A phenylalanine sits partway along a strand of ureidoglycolate lyase from the Rhizobium/Agrobacterium group, with acidic residues before it in the sequence and hydrophobic ones after. That strand and the nearby loops form the target site for a 65-residue minibinder.

Target sequence: MKLHARPLSAEAFSEFGEVIAHRGNERRYYFPLKSEEDLGQAFWVTKVTEAISFPFEISQMERHPHSDQAFFPLSGQRMLIVVCPTLADGGPDLSDLRAFVSEPGQGILYHRNVWHSGMSVLDLPSEFVVTMAMERSAADTDIFLPLDKPFHVDFKELV

Starting binder: MTLEELAEEGVDMEALRRAIKRNGIDPKKSEITLERLDEDRARVTFTFEKGGSLQKVSITPRLLN

Co-folded model of the target and the binder:
């Protein structure tokens, strides 16, 4: 299967999370980060040493069961975002995959439990601030589902 | 691997056991693997069947020196 990514928009992504960018007429625009109680907020910088190229293969989906997770590029780097709805049994609805490429200066927030692909970036050098709530001992939890049938994502940049 | 073997490898077992409980993992029904990420951190992955498919839950505890 081949999936076509489109530019990230808040409306198209709203089922899965938030596009982190300023909007409106006030100086501040707020984004809540939600989690289970009893967890502390953490943030770190992830350094990515290889950029992806298209078509790009996705062989695994992942989710974070205890917290929203947000990604903020330090220098306007773009990332590939692949998400889907959750089935009644808790698995990813692979019949309804959605793919996006962020615009320079956009961050994203995945709502808790949203199935998504692993972090993939289009630009180098690439460093992202990443934040979520986690155990104070820094033990974070990732749930992965390896796919029996990998799929490919394509993207054509608009000039 | 067993939980005893993880302790022998220096994994922070207090943190790991809390994460096991928080995530509802049954270690006796899981295949357990260890990947050392660096001198201070390891990734412990539990692979088990849920809903007719295999799932993996990775927990990243500290390594105690």
């Amino acid at each position: 299967m081949k999936l076509h990514a489109r530019p990230l928009s808040a409306e198209a992504f709203s089922e899965f999370g938030e596009v982190i960018a300023h909007r409106g007429n006030e100086r501040r625009y707020y984004f809540p980060l939600k989690s289970e109680e009893d967890l502390g907020q953490a943030f770190w910088v992830t350094k990515v040493t290889e950029a992806i190229s298209f078509p790009f293969e996705i062989s695994q989906m992942e989710r974070h069961p205890h917290s929203d997770q947000a990604f903020f590029p330090l220098s306007g780097q773009r990332m590939l975002i692949v998400v889907c709805p959750t089935l009644a049994d808790g698995g990813p609805d692979l019949s309804d995959l959605r793919a996006f490429v962020s615009e320079p200066g956009q961050g994203i927030l995945y709502h808790r439990n949203v199935w998504h692909s692993g972090m993939s970036v289009l630009d180098l050098p690439s460093e992202f601030v990443v934040t979520m709530a986690m155990e104070r001992s820094a033990a974070d939890t990732d749930i992965f589902l390896p796919l029996d049938k990998p799929f490919h994502v394509d993207f054509k940049e608009l000039v | 691997m067993t939980l005893e073997e993880l302790a022998e490898e220096g994994v922070d077992m207090e943190a790991l056991r809390r994460a096991i409980k928080r995530n509802g993992i049954d270690p006796k029904k899981s295949e357990i693997t260890l990947e050392r990420l660096d001198e201070d951190r390891a990734r412990v992955t539990f692979t088990f069947e849920k809903g007719g498919s295999l799932q993996k839950v990775s927990i990243t505890p500290r390594l105690l020196n």

All structures and binding outcomes here are computed predictions, not measurements.

In the starting model, the binder's third strand pairs with the target strand through backbone hydrogen bonds, from binder Lys56 to target Phe144 and from binder Ser58 to target Asp142. The binder's second helix adds polar contacts through Arg18, Arg22 and Asn23. Every replacement is in the binder, and each variant is made from the running best, initially the starting design.

Does binding survive Arg22→Ser, Val57→His, Ser58→Asn and Thr60→Val intact?

Prediction: No, it weakens. Binder Arg22 forms salt bridges with target Glu36 and Glu135 and rests against His66, a role for which serine has neither the reach nor the charge. That loss may matter, but the other replacements all alter the pairing strand, and the variant has no reliable modelled position to help separate their effects.

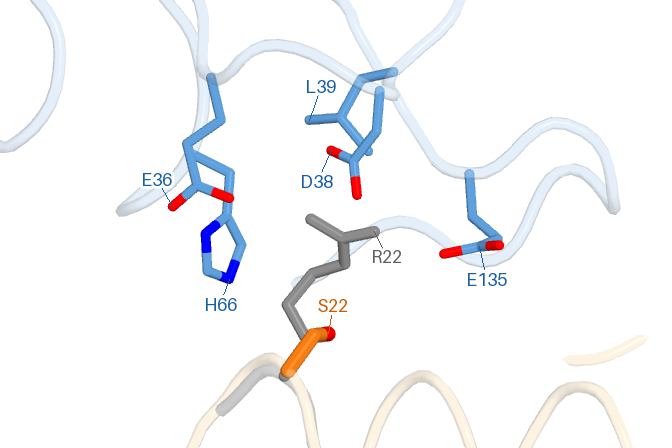
Arg22→Ser laid onto the earlier design's pose, with the old side chain gray, the new one orange, and target residues including Glu36, His66 and Glu135 blue. Here and below, any dashes link polar atoms that lie close in one sampled model; the text follows the consensus of the predictions, so the two can differ.

Suppose Lys56→Phe and Ser58→Lys were present. Would this become a poorer binder of the target?

Prediction: Yes, a far poorer one. Both original residues hydrogen-bond to the target strand and lie against its Phe144. The replacements keep the backbone groups but add bulk, which could crowd the pairing. No dependable complex emerges to confirm this.

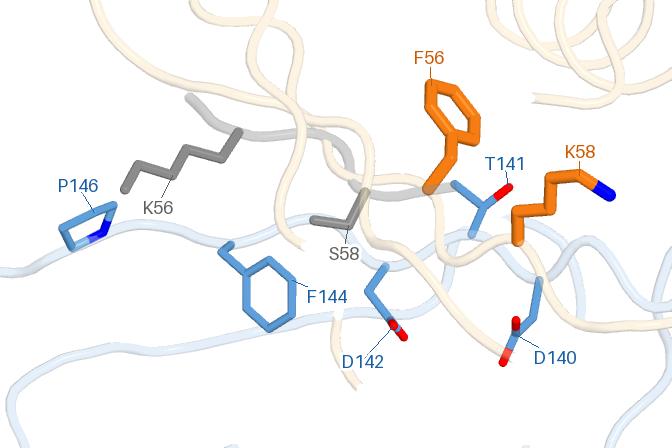
Lys56→Phe and Ser58→Lys laid onto the earlier pose, beside target Asp142, Phe144 and Pro146.

Do Ala15→Ser, Arg18→Val, Arg41→Met and Ile59→Tyr undermine what the running best already does well?

Prediction: Yes, they undermine it. Binder Arg18 forms a salt bridge with target Glu135, and binder Arg41 hydrogen-bonds to the backbone of target Ala138. Valine and methionine side chains can do neither job. Binder positions 15 and 59 only graze the target beforehand, but with the variant's placement uncertain, they may also contribute.

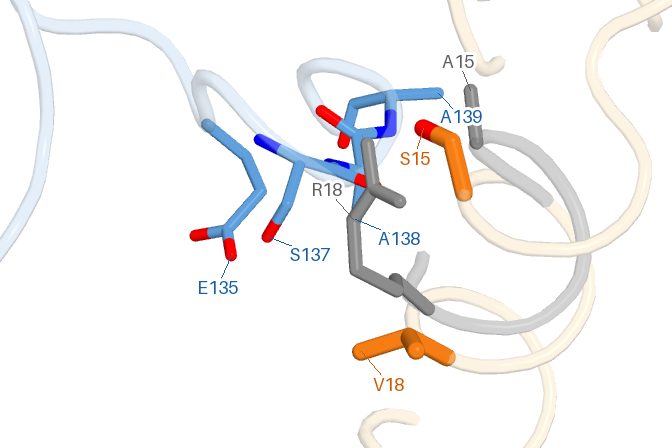
Ala15→Ser and Arg18→Val, with target Glu135, Ser137, Ala138 and Ala139.

Does binding survive Ala15→Gly, Thr47→Asp, Lys56→Glu and Thr60→Asn intact?

Prediction: No, it weakens greatly, and no clear binding arrangement remains. Of the original residues, only binder Lys56 has substantial contacts, with target Phe144 and Pro146. Added negative charge plausibly suits this acidic site poorly, and glycine may loosen the binder's second helix.

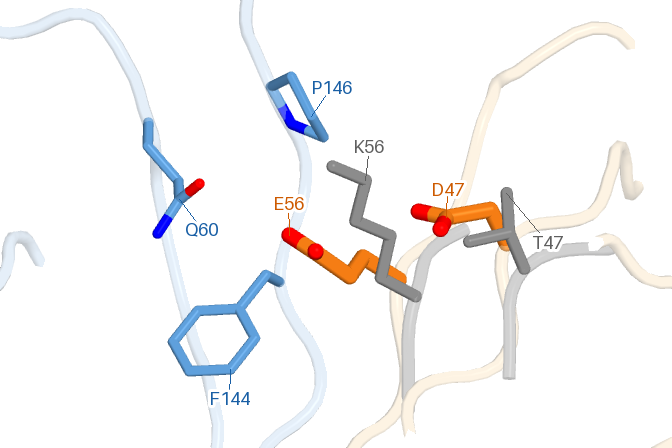
Lys56→Glu and Thr47→Asp, with target Gln60, Phe144 and Pro146.

Suppose Val11→Met, Ser30→Ala, Lys56→Met and Asn65→Arg were present. Would the binder hold the target less well?

Prediction: Yes, less well. Binder positions 11, 30 and 65 lie in loops without lasting target contact, and methionine could in principle lie along target Phe144 as lysine does. The variant cannot be placed reliably, and the old contacts do not explain why.

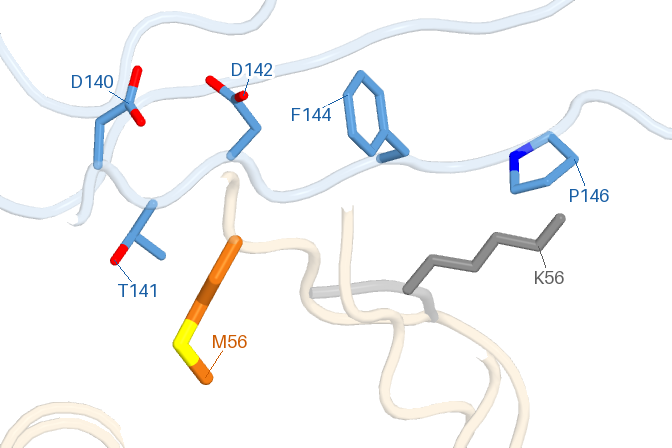
Lys56→Met laid onto the earlier pose, near target Asp142, Phe144 and Pro146.

Do Arg18→Asn and Asn23→Tyr undermine the running best's hold on the target?

Prediction: Yes, they do. Asparagine cannot reproduce binder Arg18's salt bridge to target Glu135, while tyrosine may be too large where binder Asn23 hydrogen-bonds to target His66 and Thr141. Either change to the helix could explain why the model finds no convincing fit.

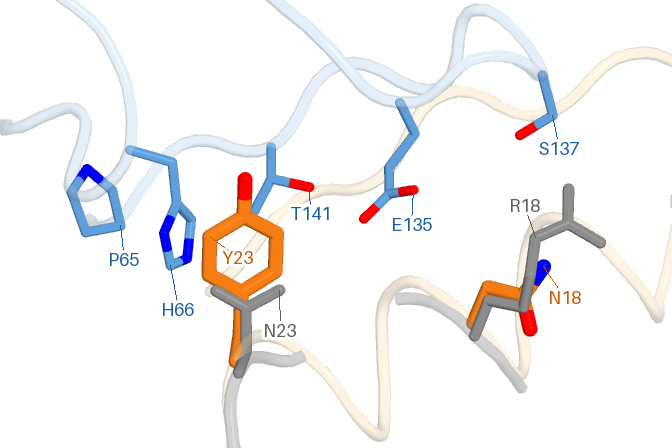
Asn23→Tyr and Arg18→Asn, with target His66, Glu135 and Thr141.

Does binding come through Ala15→Glu, Asn23→Leu, Lys56→Leu and Ser58→Asn intact?

Prediction: No, it weakens sharply. Leucine lacks the amide through which binder Asn23 can bond to target His66 and Thr141, and the new glutamate adds negative charge near an acidic stretch. Both binder residues lying against target Phe144 change too. Without a trustworthy complex, the cause stays unresolved.

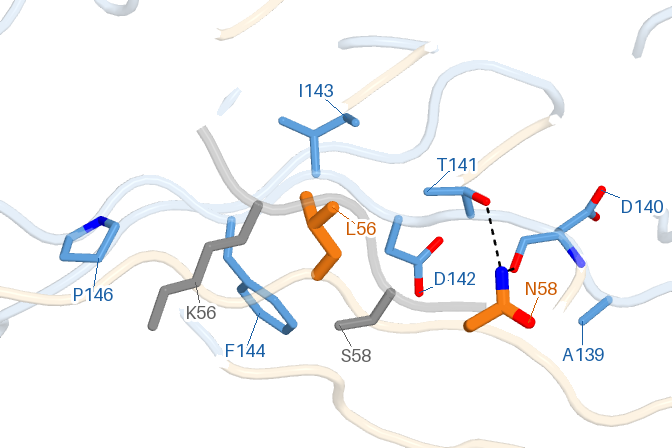
Lys56→Leu and Ser58→Asn, with target Asp142, Ile143, Phe144 and Pro146.

Suppose Arg18→Lys and Leu54→Phe were present. Would this become a poorer binder?

Prediction: No, about as good as before. Lysine keeps the salt bridge to target Glu135 and also rests against it, suggesting that either long, positive side chain serves. Binder Phe54, like the leucine before it, only brushes target Leu145 and Pro146. Neither replacement is carried forward.

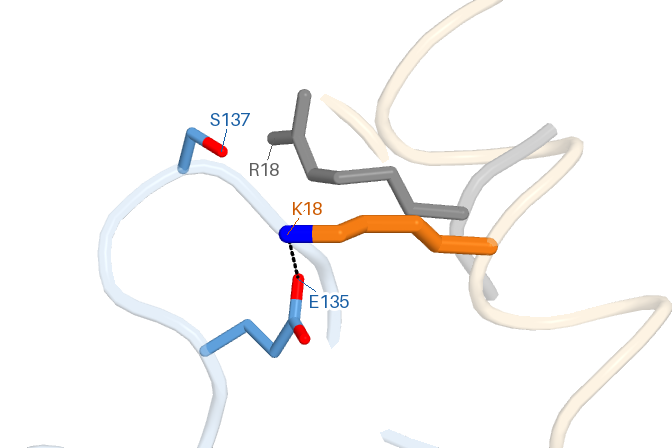
Arg18→Lys, with target Glu135 and Ser137.

Do Gly10→Ala, Lys50→Arg, Gln55→Met and Lys56→Met undermine what the running best does well?

Prediction: Yes, severely, leaving no dependable pose. Binder Lys50 sits near the like charge of target Arg63, a mismatch arginine would not relieve. The binder's loop residue Gly10 makes no steady contact, its Gln55 only skims the target, and its Lys56 lies against target Phe144 and Pro146. These contacts do not account for so large a decline.

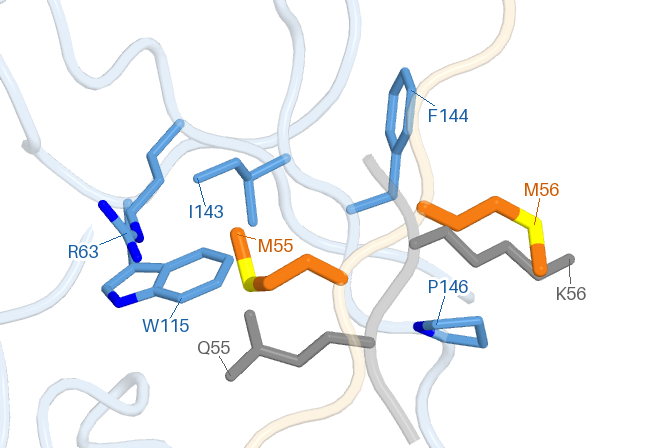
Lys56→Met and Gln55→Met laid onto the earlier pose, near target Arg63, Trp115 and Phe144.

Does binding survive Asn23→Ile and Ser58→Tyr intact?

Prediction: No, it weakens. An isoleucine side chain cannot hydrogen-bond to target His66 or Thr141, and tyrosine puts a large ring where a small serine meets target Phe144. Both are plausible causes, though the new contacts are uncertain. The starting design remains the running best.

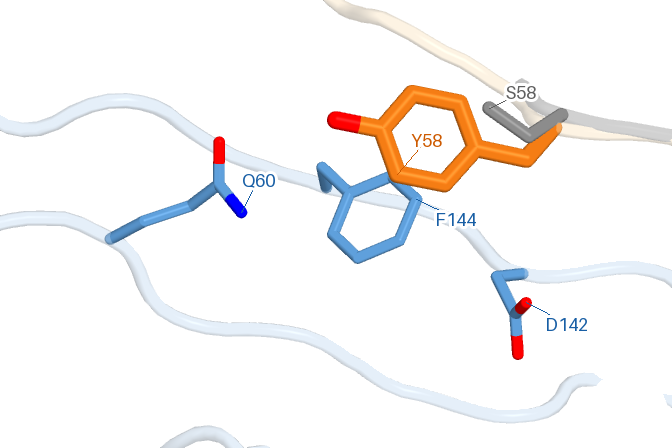
Ser58→Tyr laid onto the earlier pose, near target Gln60, Asp142 and Phe144.

Suppose Gly51→Asn and Gln55→Tyr were present. Would this become a poorer binder of the target?

Prediction: No, a far better one. Where binder Gln55 only skims target Arg63, Ile143 and Phe144, tyrosine settles against target Trp115 and Leu145. Binder Val57 now packs against target Ile143 as well. A broad aromatic ring suits these hydrophobic side chains and is the likelier source of the gain, since binder Asn51, in a loop, merely grazes target Asp89. Neither replacement is tested alone, however. Both are carried forward in the new running best.

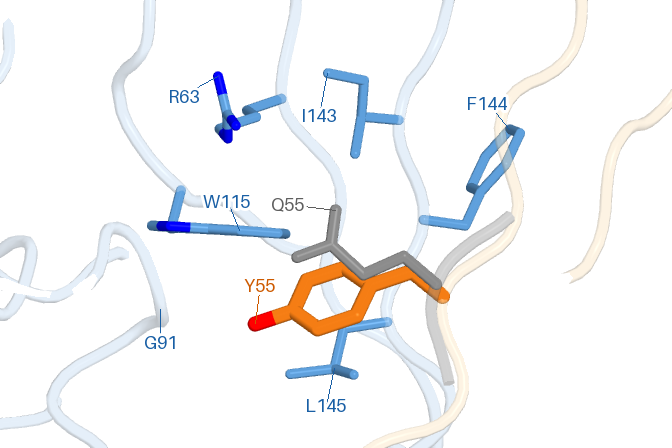
Gln55→Tyr, with target Arg63, Trp115, Ile143 and Leu145.

Do Arg18→Pro, Leu54→Arg, Tyr55→Met and Ser58→Phe undermine what this running best does well?

Prediction: Yes, badly, and the binder has no reliable placement. Proline gives up the salt bridge to target Glu135 and tends to break helices. Methionine removes the ring lying against target Trp115 and Leu145, phenylalanine adds bulk opposite target Asp142, and arginine changes a position with only light contact. The damage may have several sources.

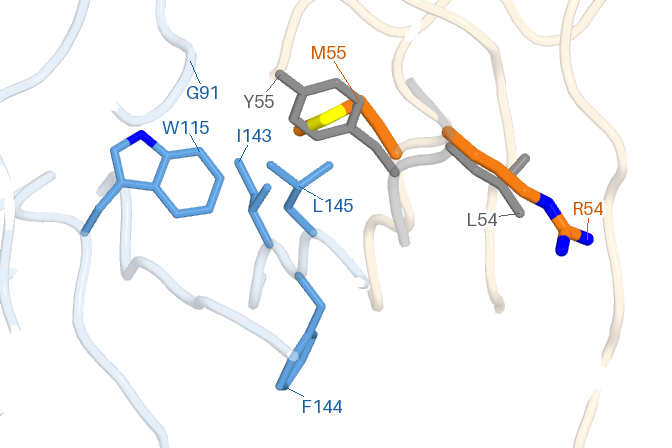
Tyr55→Met and Leu54→Arg, with target Trp115, Phe144 and Leu145.

Does binding survive Leu54→Val and Lys56→Ile intact?

Prediction: Yes, intact. Binder Ile56 keeps the backbone hydrogen bond to target Phe144 and the packing against Phe144 and Pro146, which suggests that lysine's contribution there comes from its hydrocarbon stem. Binder Val54 stays as peripheral as leucine. The running best is unchanged.

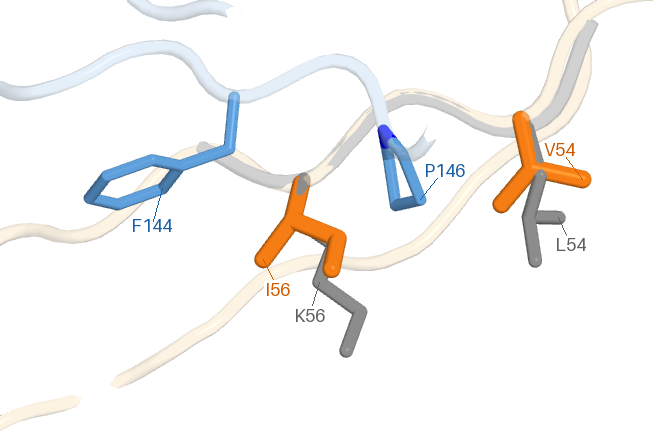
Lys56→Ile and Leu54→Val, with target Phe144 and Pro146.

Suppose Leu54→Lys and Lys56→Leu were present. Would the binder hold the target less well?

Prediction: No, about as well as before. Binder Leu56 preserves the contacts with target Phe144 and Pro146, and position 54 accepts a charge, probably because it hardly engages the target. A backbone hydrogen bond appears between binder Thr60 and target Ala139 without clear benefit, and the variant is not kept.

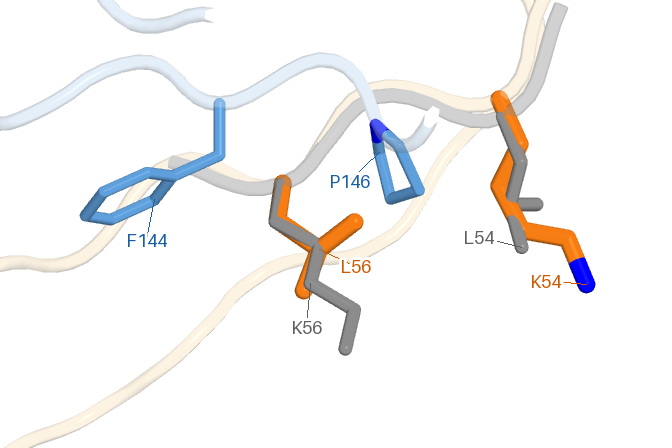
Lys56→Leu and Leu54→Lys, with target Phe144 and Pro146.

Do Lys50→Gln, Ser53→Arg, Lys56→Leu and Pro61→Phe undermine what the running best already does well?

Prediction: No, they build on it. Binder Ser53 only brushes target Leu145, whereas arginine reaches target Asp89 for a salt bridge and lies along Gly91 and Leu145. At the strand's other end, binder Phe61 turns a light touch on target Ala139 into packing. Binder Leu56 keeps lysine's contacts, binder Ser58 again rests against target Phe144, and binder Gln50 loses a glancing contact with target Asp89. The gain plausibly comes from the strand's ends, though no variant isolates either. All four replacements enter the running best.

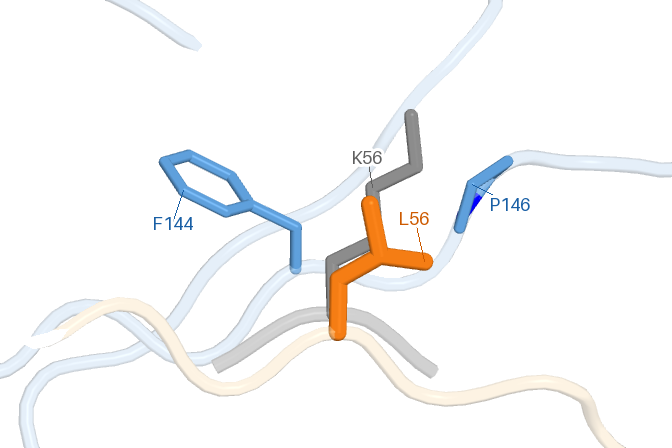
Lys56→Leu, with target Phe144 and Pro146.

Does binding survive Asn23→Val and Leu54→Ser intact?

Prediction: No, it weakens. Binder Val23 meets target Ile143 but forfeits the hydrogen bonds to target His66 and Thr141. Binder Leu56 and Phe61 also lose their packing against target Pro146 and Ala139, respectively. New contacts from binder Asp12, Arg22 and Thr60 to target Ser137, Glu36 and Ala139 apparently do not compensate. Because binder position 54 stays peripheral and tolerates several other residues, losing the asparagine is the likelier cause.

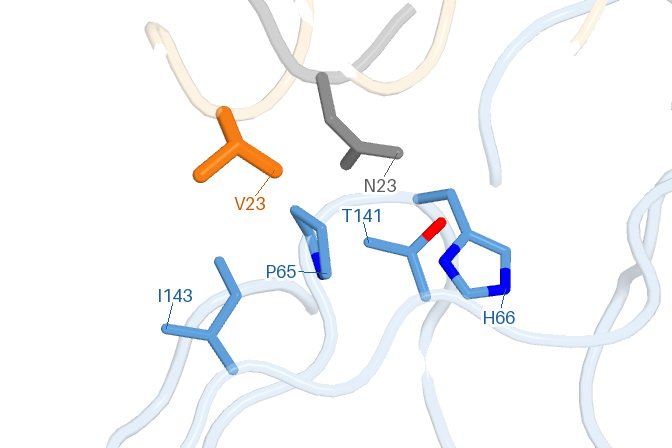
Asn23→Val, with target Pro65, His66, Thr141 and Ile143.

Suppose Arg22→Phe, Arg53→Leu, Tyr55→Ser and Phe61→Ile were present. Would this become a poorer binder?

Prediction: Yes, a far poorer one, with no convincing fit to the target. Removing the arginines sacrifices salt bridges to target Glu36, Glu135 and Asp89. Serine is too small to cover target Trp115 and Leu145 as tyrosine does, and isoleucine replaces the ring against target Ala139. These losses probably add up, though their shares are unknown.

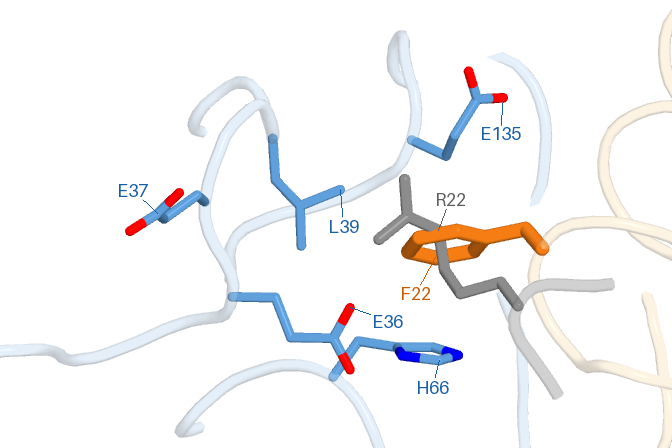
Arg22→Phe, with target Glu36, Leu39, His66 and Glu135.

The best design overall carries Lys50→Gln, Gly51→Asn, Ser53→Arg, Gln55→Tyr, Lys56→Leu and Pro61→Phe. It is predicted to bind far better than the start, through a confidently modelled interface.

Final binder: MTLEELAEEGVDMEALRRAIKRNGIDPKKSEITLERLDEDRARVTFTFEQNGRLYLVSITFRLLN

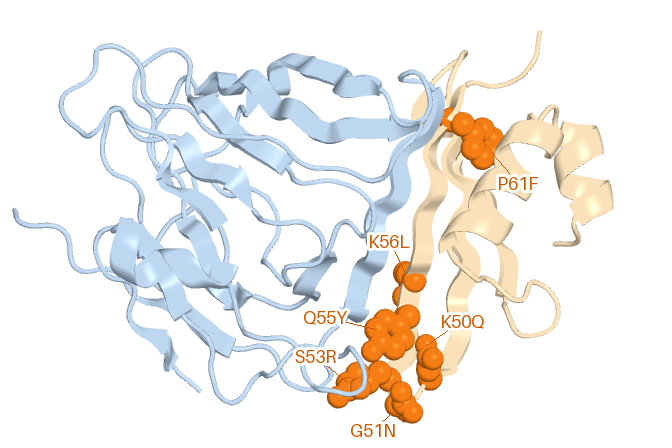
The whole final complex, with the target pale blue, the binder pale orange, and side chains that differ from the start as orange spheres.

The predictions favor a binder strand that pairs with the target's, with backbone hydrogen bonds from binder positions 56, 58 and 60 to target Phe144, Asp142 and Asp140. Along that binder strand they favor tyrosine at 55 against target Trp115 and Leu145, arginine at 53 reaching target Asp89, and phenylalanine at 61 against target Ala139, although each arrives alongside other replacements. Binder Val57 and Ile59 fill in against target Ile143 and Thr141. With Tyr55 present, binder position 56 accepts lysine, isoleucine or leucine, all offering hydrocarbon to target Phe144 and Pro146, while binder position 54 is permissive.

On the binder's helix, the predictions favor arginine or lysine at 18 for target Glu135, arginine at 22 for target Glu36 and Glu135, and asparagine at 23 for target His66 and Thr141. On the evidence of combined replacements, they disfavor removing these charges and hydrogen bonds, enlarging binder Ser58, giving up the ring of binder Tyr55, or adding acidic residues to a binder facing this already acidic site.